The target is a fimbrial protein from Enterobacterales, possibly a single domain of it.

Target sequence: MTVSFGQVQQGLIDGVSYKRTPIDYRLACTSVATNALKMSLSWSAVTFNGLSAIQTNRTNLGIAIYQDATRLSNGDSLNFNLLGAHPALYAVPVKPTGTMLSDAGAFSGAMTMTLNYQ

Starting nanobody (VHH) binder, numbered sequentially along the chain: QVQLQESGGGLVQAGGSLRLSCAASGTIYSILSMGWYRQAPGKERELVAGILSDGSPVYADSVKGRFTISRDNAKNTVYLQMNSLKPEDTAVYYCAVTVRLSPGGRTKEKYWGQGTQVTVSS

Folding the sequences together gives this model.
């Protein structure tokens, strides 16, 4: 699955709301023993402003991951019920406060999502 | 368990204002975020405004500049001031909190209120 930010203007990167993009994952579960599930999220991390972000191929440019308003860290888990509301995840570009990115160019990062029973 | 008590909804004319409040109670180890969500008929529930772990607010684009979220940490209460209301703001508004389940743990869980109706007439 791929999430795209489109064109990103570095002066607007705030790590909070600029280019806050839904991660529209789909869960296709069959033969589950219980609907009480745990979603675990992991990535190759950098720390910007004291918070975990997905490392990209660009120095000083990362991707913050949120469940709604909650900033997530590498290795966090989210309890949910398969038949209820699934975690609403968002990706947001982030850079260290006061940093100017020296080059224009494409950037990308990756996150692994794992489902387990609670 | 965590209980959420919402209040402040109702019927208002376009351009008017409402203030929603939501108090969280029960067994709470750590509140990581609080927020307001809404669901209009035939639509999915969406985040309207939230207070992030660092205290910073976040808003849906459709409400920026019109809505203000605030929190009273001593009372575990979150508020949503809604100004310049439009008919498209009509929805059931839900309060939600995300909590950490255990000390030092990485597992989070979200709890929801029962919802309060906001109706904006043209």
């Amino acid at each position: 699955m791929t999430v795209s930010f489109g064109q990103v203007q570095q002066g607007l990167i705030d790590g909070v709301s600029y280019k806050r993009t839904p991660i529209d994952y789909r869960l296709a579960c069959t033969s589950v023993a219980t609907n009480a599930l745990k979603m675990s999220l992991s990535w190759s991390a950098v720390t910007f402003n004291g918070l975990s972000a997905i490392q990209t191929n660009r120095t000083n440019l990362g991707i913050a991951i949120y469940q709604d308003a909650t900033r997530l860290s590498n290795g966090d888990s989210l309890n949910f019920n398969l038949l209820g509301a699934h975690p609403a995840l968002y990706a947001v570009p982030v850079k260290p406060t006061g940093t100017m990115l020296s080059d224009a160019g494409a950037f990308s990062g990756a996150m692994t999502m794992t489902l387990n029973y609670q | 368990q965590v209980q959420l008590q919402e209040s402040g909804g109702g019927l208002v004319q376009a351009g008017g204002s409402l203030r929603l409040s939501c108090a969280a109670s029960g067994t709470i180890y750590s509140i990581l975020s609080m927020g307001w969500y809404r669901q209009a008929p035939g639509k999915e529930r969406e985040l309207v405004a939230g207070i992030l772990s660092d205290g910073s607010p976040v808003y849906a684009d459709s409400v920026k500049g019109r809505f203000t979220i605030s929190r009273d940490n001593a009372k575990n209460t979150v508020y949503l001031q809604m100004n310049s209301l439009k008919p498209e703001d009509t929805a059931v508004y839900y309060c939600a909190v995300t909590v950490r389940l255990s000390p030092g743990g990485r597992t989070k869980e979200k709890y929801w209120g029962q919802g309060t109706q906001v109706t904006v007439s043209s």

All structures are computed rather than measured, so every effect on binding is a prediction.

The first design makes the replacement Lys108Leu in the binder's CDR3. The lysine lies against target Thr70, Leu72 and Leu78, forms a salt bridge with Asp76, and makes backbone hydrogen bonds with Ser77 and Asn79. In the models, Lys108Leu is a large gain for binding, and this design becomes the parent, the basis for further replacements. Leucine rests against target Asp76 and Leu78 and keeps the backbone bond to Ser77, while binder Arg100 takes over the salt bridge. A compact hydrophobic side chain probably suits the surface at Leu78, outweighing the contacts lost here and at binder Arg106 and Glu109.

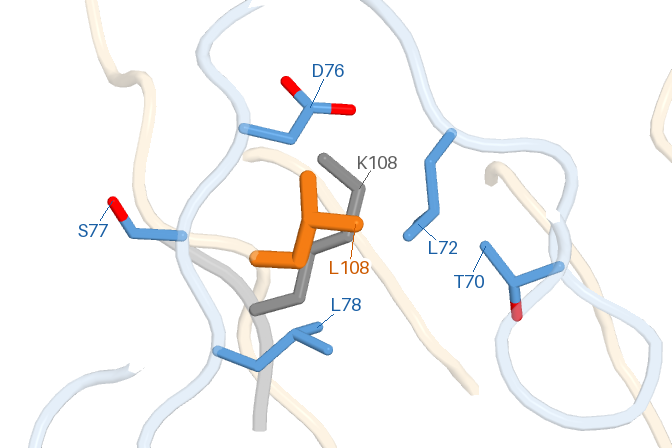
Lys108Leu, with the old side chain in gray, the new one in orange, and target Thr70, Leu72, Asp76, Ser77 and Leu78 in blue. In every panel, a dashed line is a polar contact in that particular model; the discussion ignores those that don't recur across predictions.

Ser33Arg replaces a CDR1 serine that sits against target Thr70 and hydrogen-bonds to it. With Ser33Arg, the binder is predicted to hold the target much less firmly. No reliable pose emerges, so the new contacts are unknown. A long, charged side chain may not fit this close to the target loop.

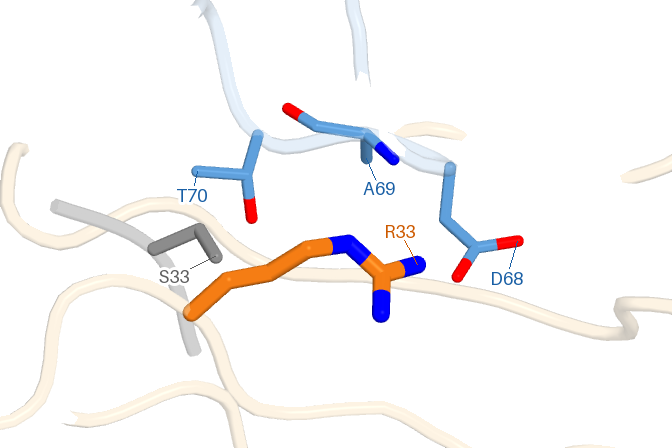
Ser33Arg with target Asp68, Ala69 and Thr70.

Arg100Pro removes the CDR3 arginine that forms a salt bridge with target Asp76. The replacement is predicted to leave complex formation essentially unaffected, and it is not retained. Proline makes no consistent target contact. Binder Thr107 loses its hydrogen bond to target Lys38, while binder Leu108 and Glu109 gain bonds to target Asn79. The salt bridge appears dispensable, at least with proline here.

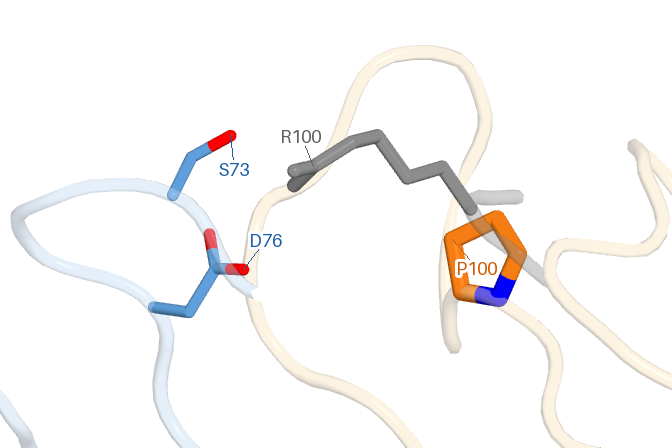
Arg100Pro with target Ser73 and Asp76.

Leu108Phe exchanges the leucine resting against target Asp76 and Leu78 for an aromatic residue. With it, the modeled binder grips the target less well. Phenylalanine keeps those contacts, reaches target Thr70 and Leu72, and restores the backbone bond to Asn79, but binder Arg100 loses its salt bridge. The ring may fit less comfortably than leucine despite touching more of the target.

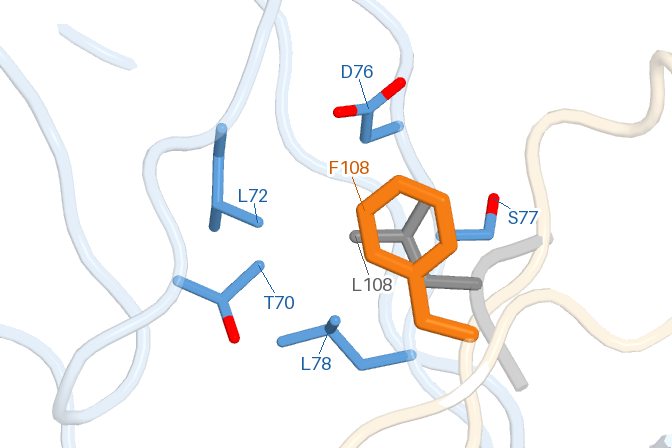
Leu108Phe with target Thr70, Leu72, Asp76, Ser77 and Leu78.

Arg100Gly again replaces the binder's salt-bridge partner for target Asp76. It leaves the nanobody a weaker predicted binder. Glycine has no lasting target contact, and the neighboring contacts shift much as they do with proline. Since proline also gives up the salt bridge, the likelier cause is that glycine makes CDR3 too flexible.

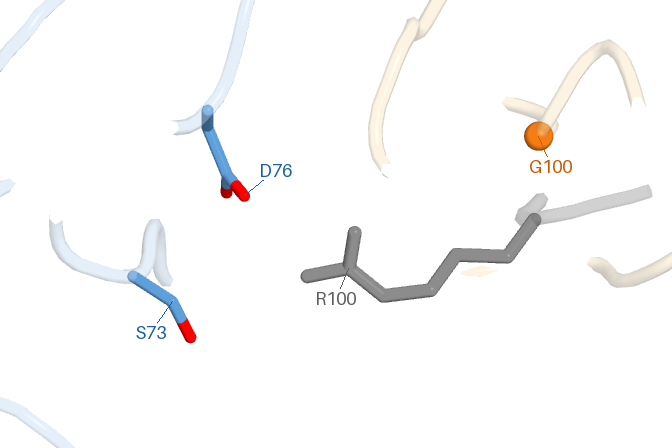
Arg100Gly with target Ser73 and Asp76.

Leu108Arg puts a positive charge in place of the leucine that contacts target Asp76 and Leu78. By prediction, it is a large loss for binding, and the complex cannot be modeled with confidence. As with the original lysine, a long, charged side chain seems ill suited here, even with an aspartate nearby.

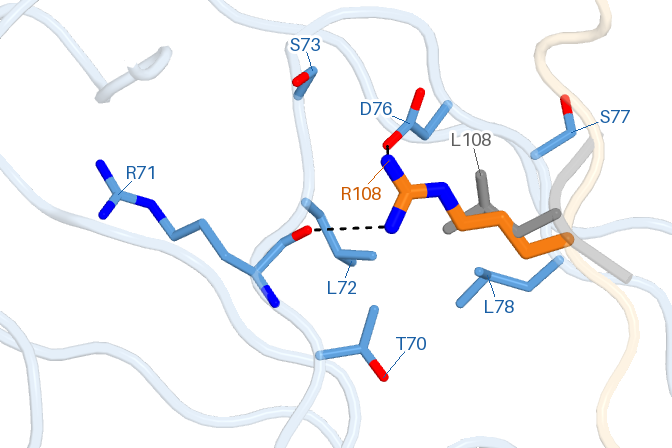
Leu108Arg with the target segment from Thr70 to Leu78.

Val58Tyr enlarges a CDR2 residue that only grazes target Arg20. With Val58Tyr, the binder is expected to hold the target about as firmly, and the parent is unchanged. Tyrosine makes fuller contact with Arg20, and binder Leu108 and Glu109 gain hydrogen bonds to target Asn79, while Leu108 loses contact with target Asp76. These changes apparently add up to little.

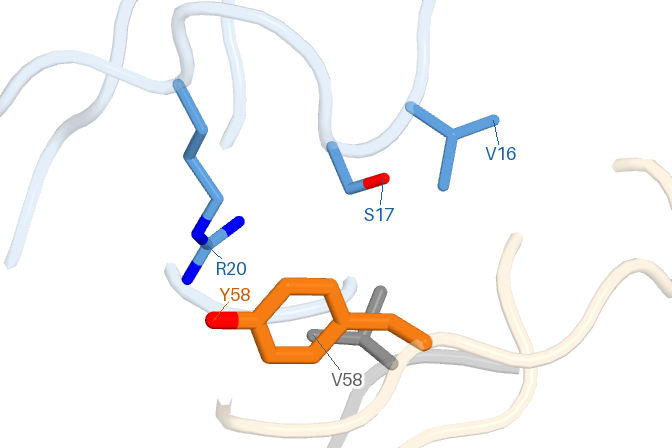
Val58Tyr with target Val16, Ser17 and Arg20.

Gly50Tyr adds a large side chain to a CDR2 position in marginal contact with target Ala69. The prediction is that it disfavors complex formation. Tyrosine lies against Ala69 and hydrogen-bonds to its backbone. However, the binder's framework Tyr37 shifts its hydrogen bond from target Asp68 to the Ala69 backbone, and binder Leu52 loses target Tyr66 and Ala69. The added bulk probably disturbs a better arrangement.

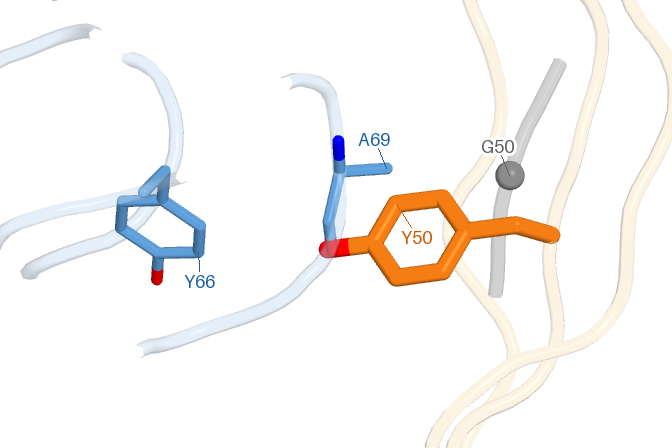
Gly50Tyr with target Tyr66 and Ala69.

Thr107Val replaces a CDR3 threonine that hydrogen-bonds to target Lys38 and contacts Ser77. With Thr107Val, the binder's computed grip on the target is about the same, and threonine is kept. Valine has a similar shape but no hydroxyl, and it merely brushes target Lys38, Ser77 and Asn79. The hydrogen bond therefore seems to contribute little.

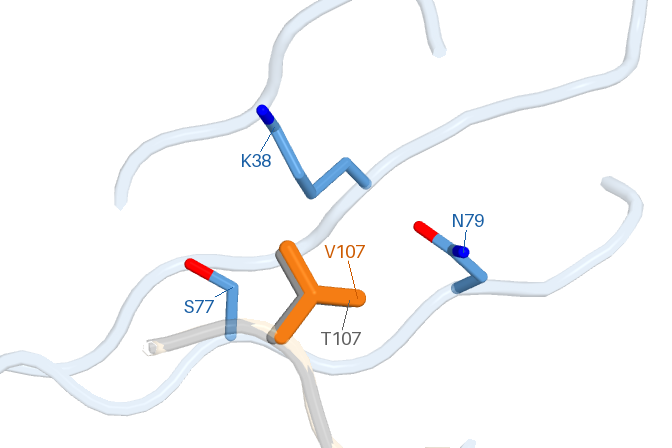
Thr107Val with target Lys38, Ser77 and Asn79.

Gly50Ser places a small polar side chain on the CDR2 glycine that skims target Ala69. The result is a weaker binder in the models. Serine makes equally faint contact with Ala69, and binder Tyr37 again loses its hydrogen bond to target Asp68. That shared loss suggests that even a small side chain here disturbs the fit.

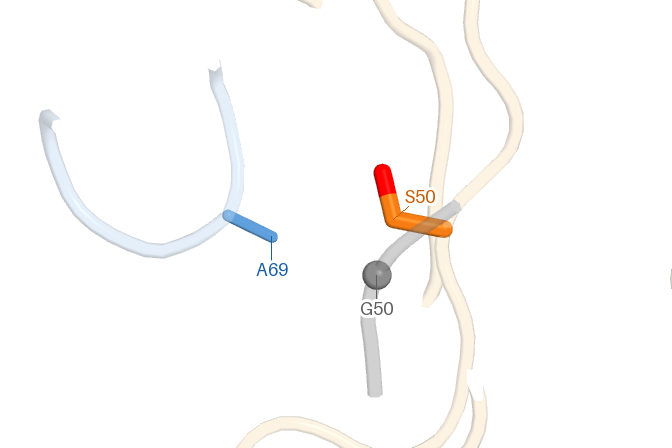
Gly50Ser with target Ala69.

Glu109Tyr replaces a CDR3 glutamate that has only slight contact with target Asn79 in the parent. It is a predicted gain for binding, and this design becomes the parent, carrying Lys108Leu + Glu109Tyr. Tyrosine touches Asn79 just as lightly, so the contacts do not explain the gain. Removing a negative charge or steadying CDR3 might contribute.

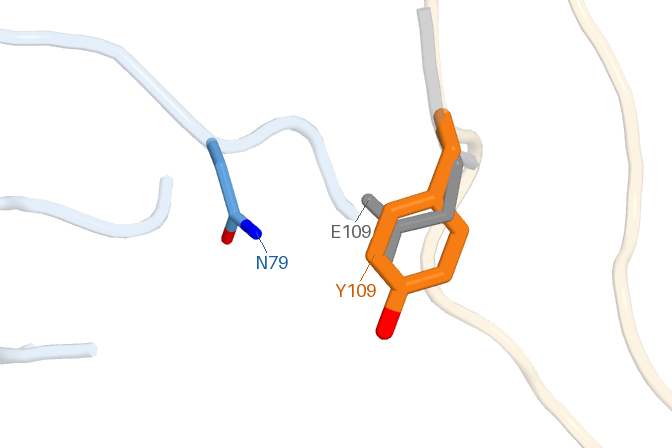
Glu109Tyr with target Asn79.

Ser56Val changes a CDR2 serine that rests against target Val16. With Ser56Val, the modeled binder holds the target about as firmly, and the replacement is not carried forward. Valine keeps the Val16 contact, while binder Leu52 loses target Tyr66 and Ala69. Extra hydrophobic surface here seems to offer no net benefit.

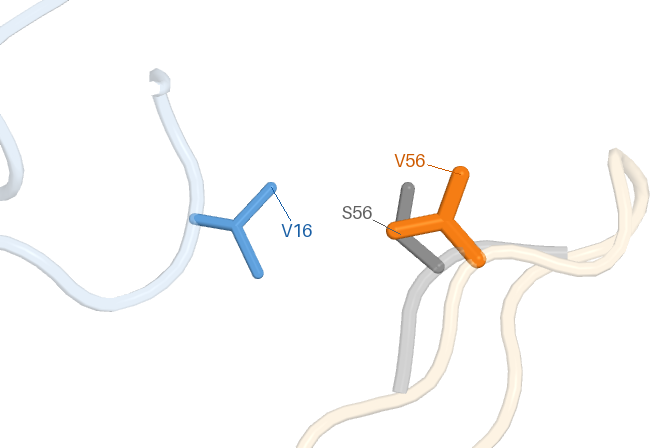
Ser56Val with target Val16.

Ser33Asp introduces a negative charge at the CDR1 serine that touches and hydrogen-bonds to target Thr70. It is predicted to strongly disfavor complex formation. Aspartate preserves both interactions, but the hydrogen bonds from binder Tyr37 to target Asp68 and from binder Thr107 to target Ser77 disappear. Repulsion from Asp68 or burial of the charge may be responsible. Together with the arginine result, this points to a need for a small, neutral residue.

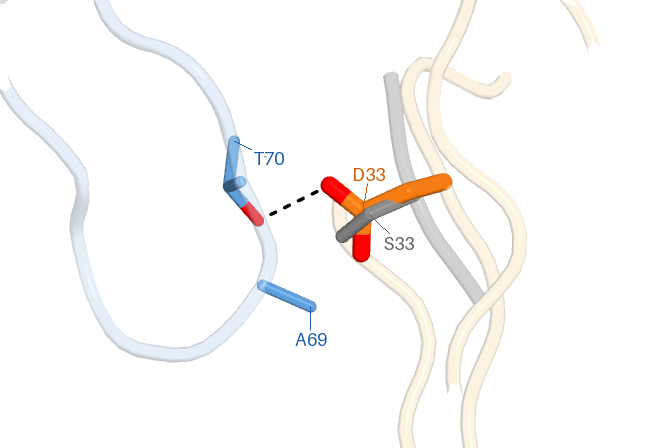
Ser33Asp with target Ala69 and Thr70.

Thr107Ser removes a methyl group from the CDR3 threonine, which in this parent hydrogen-bonds to target Lys38 and Ser77. With Thr107Ser, the binder is expected to grip the target less well. Serine keeps only the Ser77 bond. Valine is tolerated without either bond, so the missing β-branch, which may hold the backbone in an extended shape, is the more plausible cause.

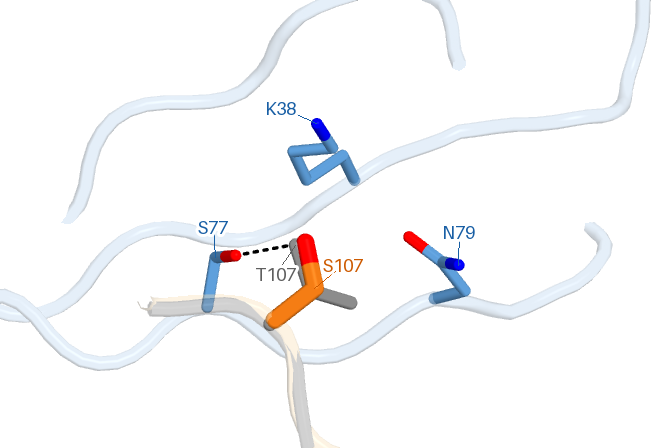
Thr107Ser with target Lys38, Ser77 and Asn79.

Leu52Asn makes a polar replacement in CDR2, where leucine lies against target Tyr66 and Ala69. It leaves the nanobody a much stronger predicted binder, and the design becomes the parent. Asparagine instead contacts target Arg71 and hydrogen-bonds to its backbone. Binder Asp54 also gains contact with target Leu51, and binder Val58 with target Ala69. The small amide probably satisfies an exposed backbone group and lets CDR2 settle more favorably.

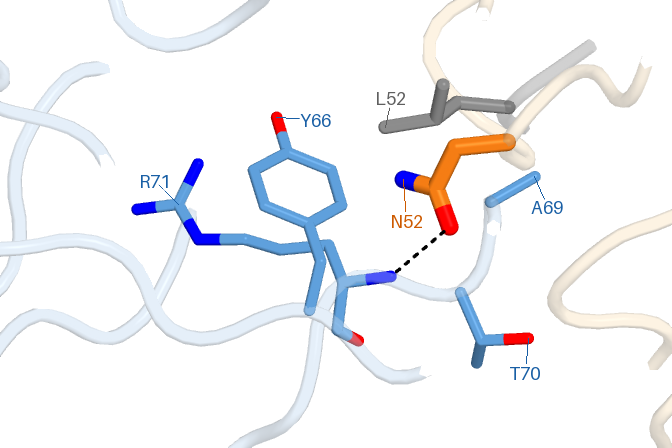
Leu52Asn with target Tyr66, Ala69, Thr70 and Arg71.

Leu108Gln substitutes a neutral polar residue for the leucine against target Asp76 and Leu78. In the models, it is a loss for binding. Glutamine hydrogen-bonds to Asp76 and keeps the Leu78 contact and the backbone bond to Ser77, but binder Thr98 loses contact with target Thr70. The new bond apparently does not make up for leucine's hydrophobic fit.

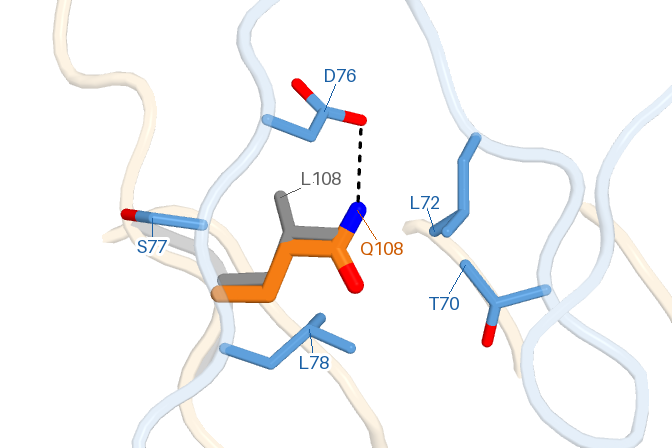
Leu108Gln with target Thr70, Leu72, Asp76, Ser77 and Leu78.

Asp54Tyr replaces the CDR2 aspartate that now touches target Leu51. With Asp54Tyr, the binder is predicted to hold the target less firmly. Tyrosine also touches Leu51, but binder Asn52 loses its contact and hydrogen bond with target Arg71. The larger residue may shift CDR2 away from that backbone.

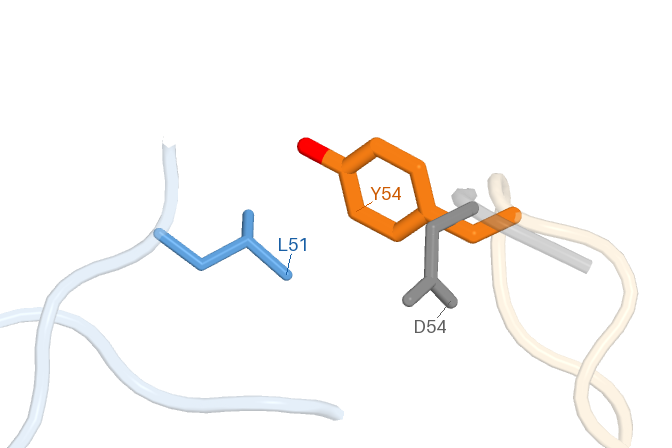
Asp54Tyr with target Leu51.

Asn52Phe puts an aromatic ring in place of the CDR2 asparagine bonded to the backbone of target Arg71. The models indicate that it strongly disfavors complex formation. Phenylalanine lies against target Val16, Tyr66 and Ala69, much as leucine does in the starting design, and binder Asp54 loses target Leu51. Hydrophobic contact here seems a poor substitute for the backbone hydrogen bond.

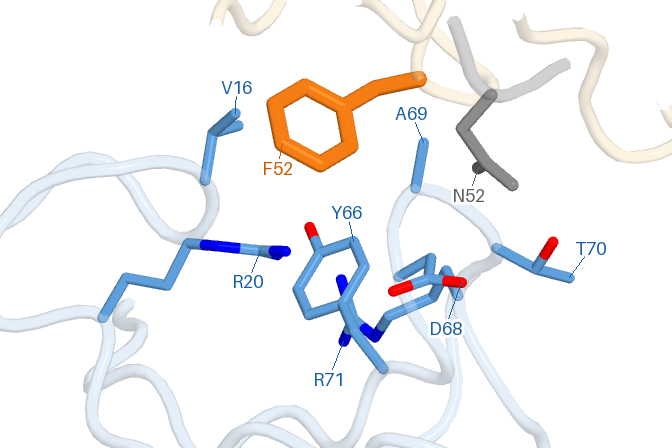
Asn52Phe with target Val16, Arg20, Tyr66 and the loop from Asp68 to Arg71.

The best design overall carries Leu52Asn + Lys108Leu + Glu109Tyr. It is predicted to bind far better than the starting nanobody, and its interface is modeled with confidence.

Final sequence: QVQLQESGGGLVQAGGSLRLSCAASGTIYSILSMGWYRQAPGKERELVAGINSDGSPVYADSVKGRFTISRDNAKNTVYLQMNSLKPEDTAVYYCAVTVRLSPGGRTLYKYWGQGTQVTVSS

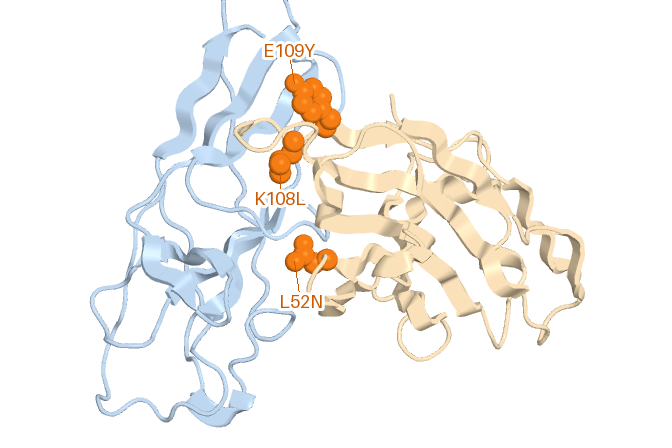
The final complex, with the target in pale blue, the binder in pale orange, and side chains that differ from the start as orange spheres.

The predictions favor a binder that engages both the target loop from Asp68 to Asn74 and the strand that follows it. At the loop, binder Tyr37 and Lys110 engage target Asp68, and a small, neutral serine at binder position 33 hydrogen-bonds to target Thr70. In CDR2, the models prefer asparagine at 52 to reach the backbone of target Arg71, glycine at 50, and aspartate over tyrosine at 54. Along the strand, binder Arg106 and Leu108 make backbone bonds with target Ser77, and position 108 does best with a medium-sized aliphatic side chain against target Leu78. CDR3 also benefits from a β-branched residue at 107 and from tyrosine rather than glutamate at 109, the latter for unclear reasons. Binder positions 56, 58 and 100 tolerate some change.

The predictions argue against either charge at binder position 33, a side chain at 50, large hydrophobic residues at 52, glycine at 100, serine at 107, and charged, polar or aromatic residues at 108. New contacts tend not to help when they come at the expense of existing ones, particularly those with target Asp68 and Arg71.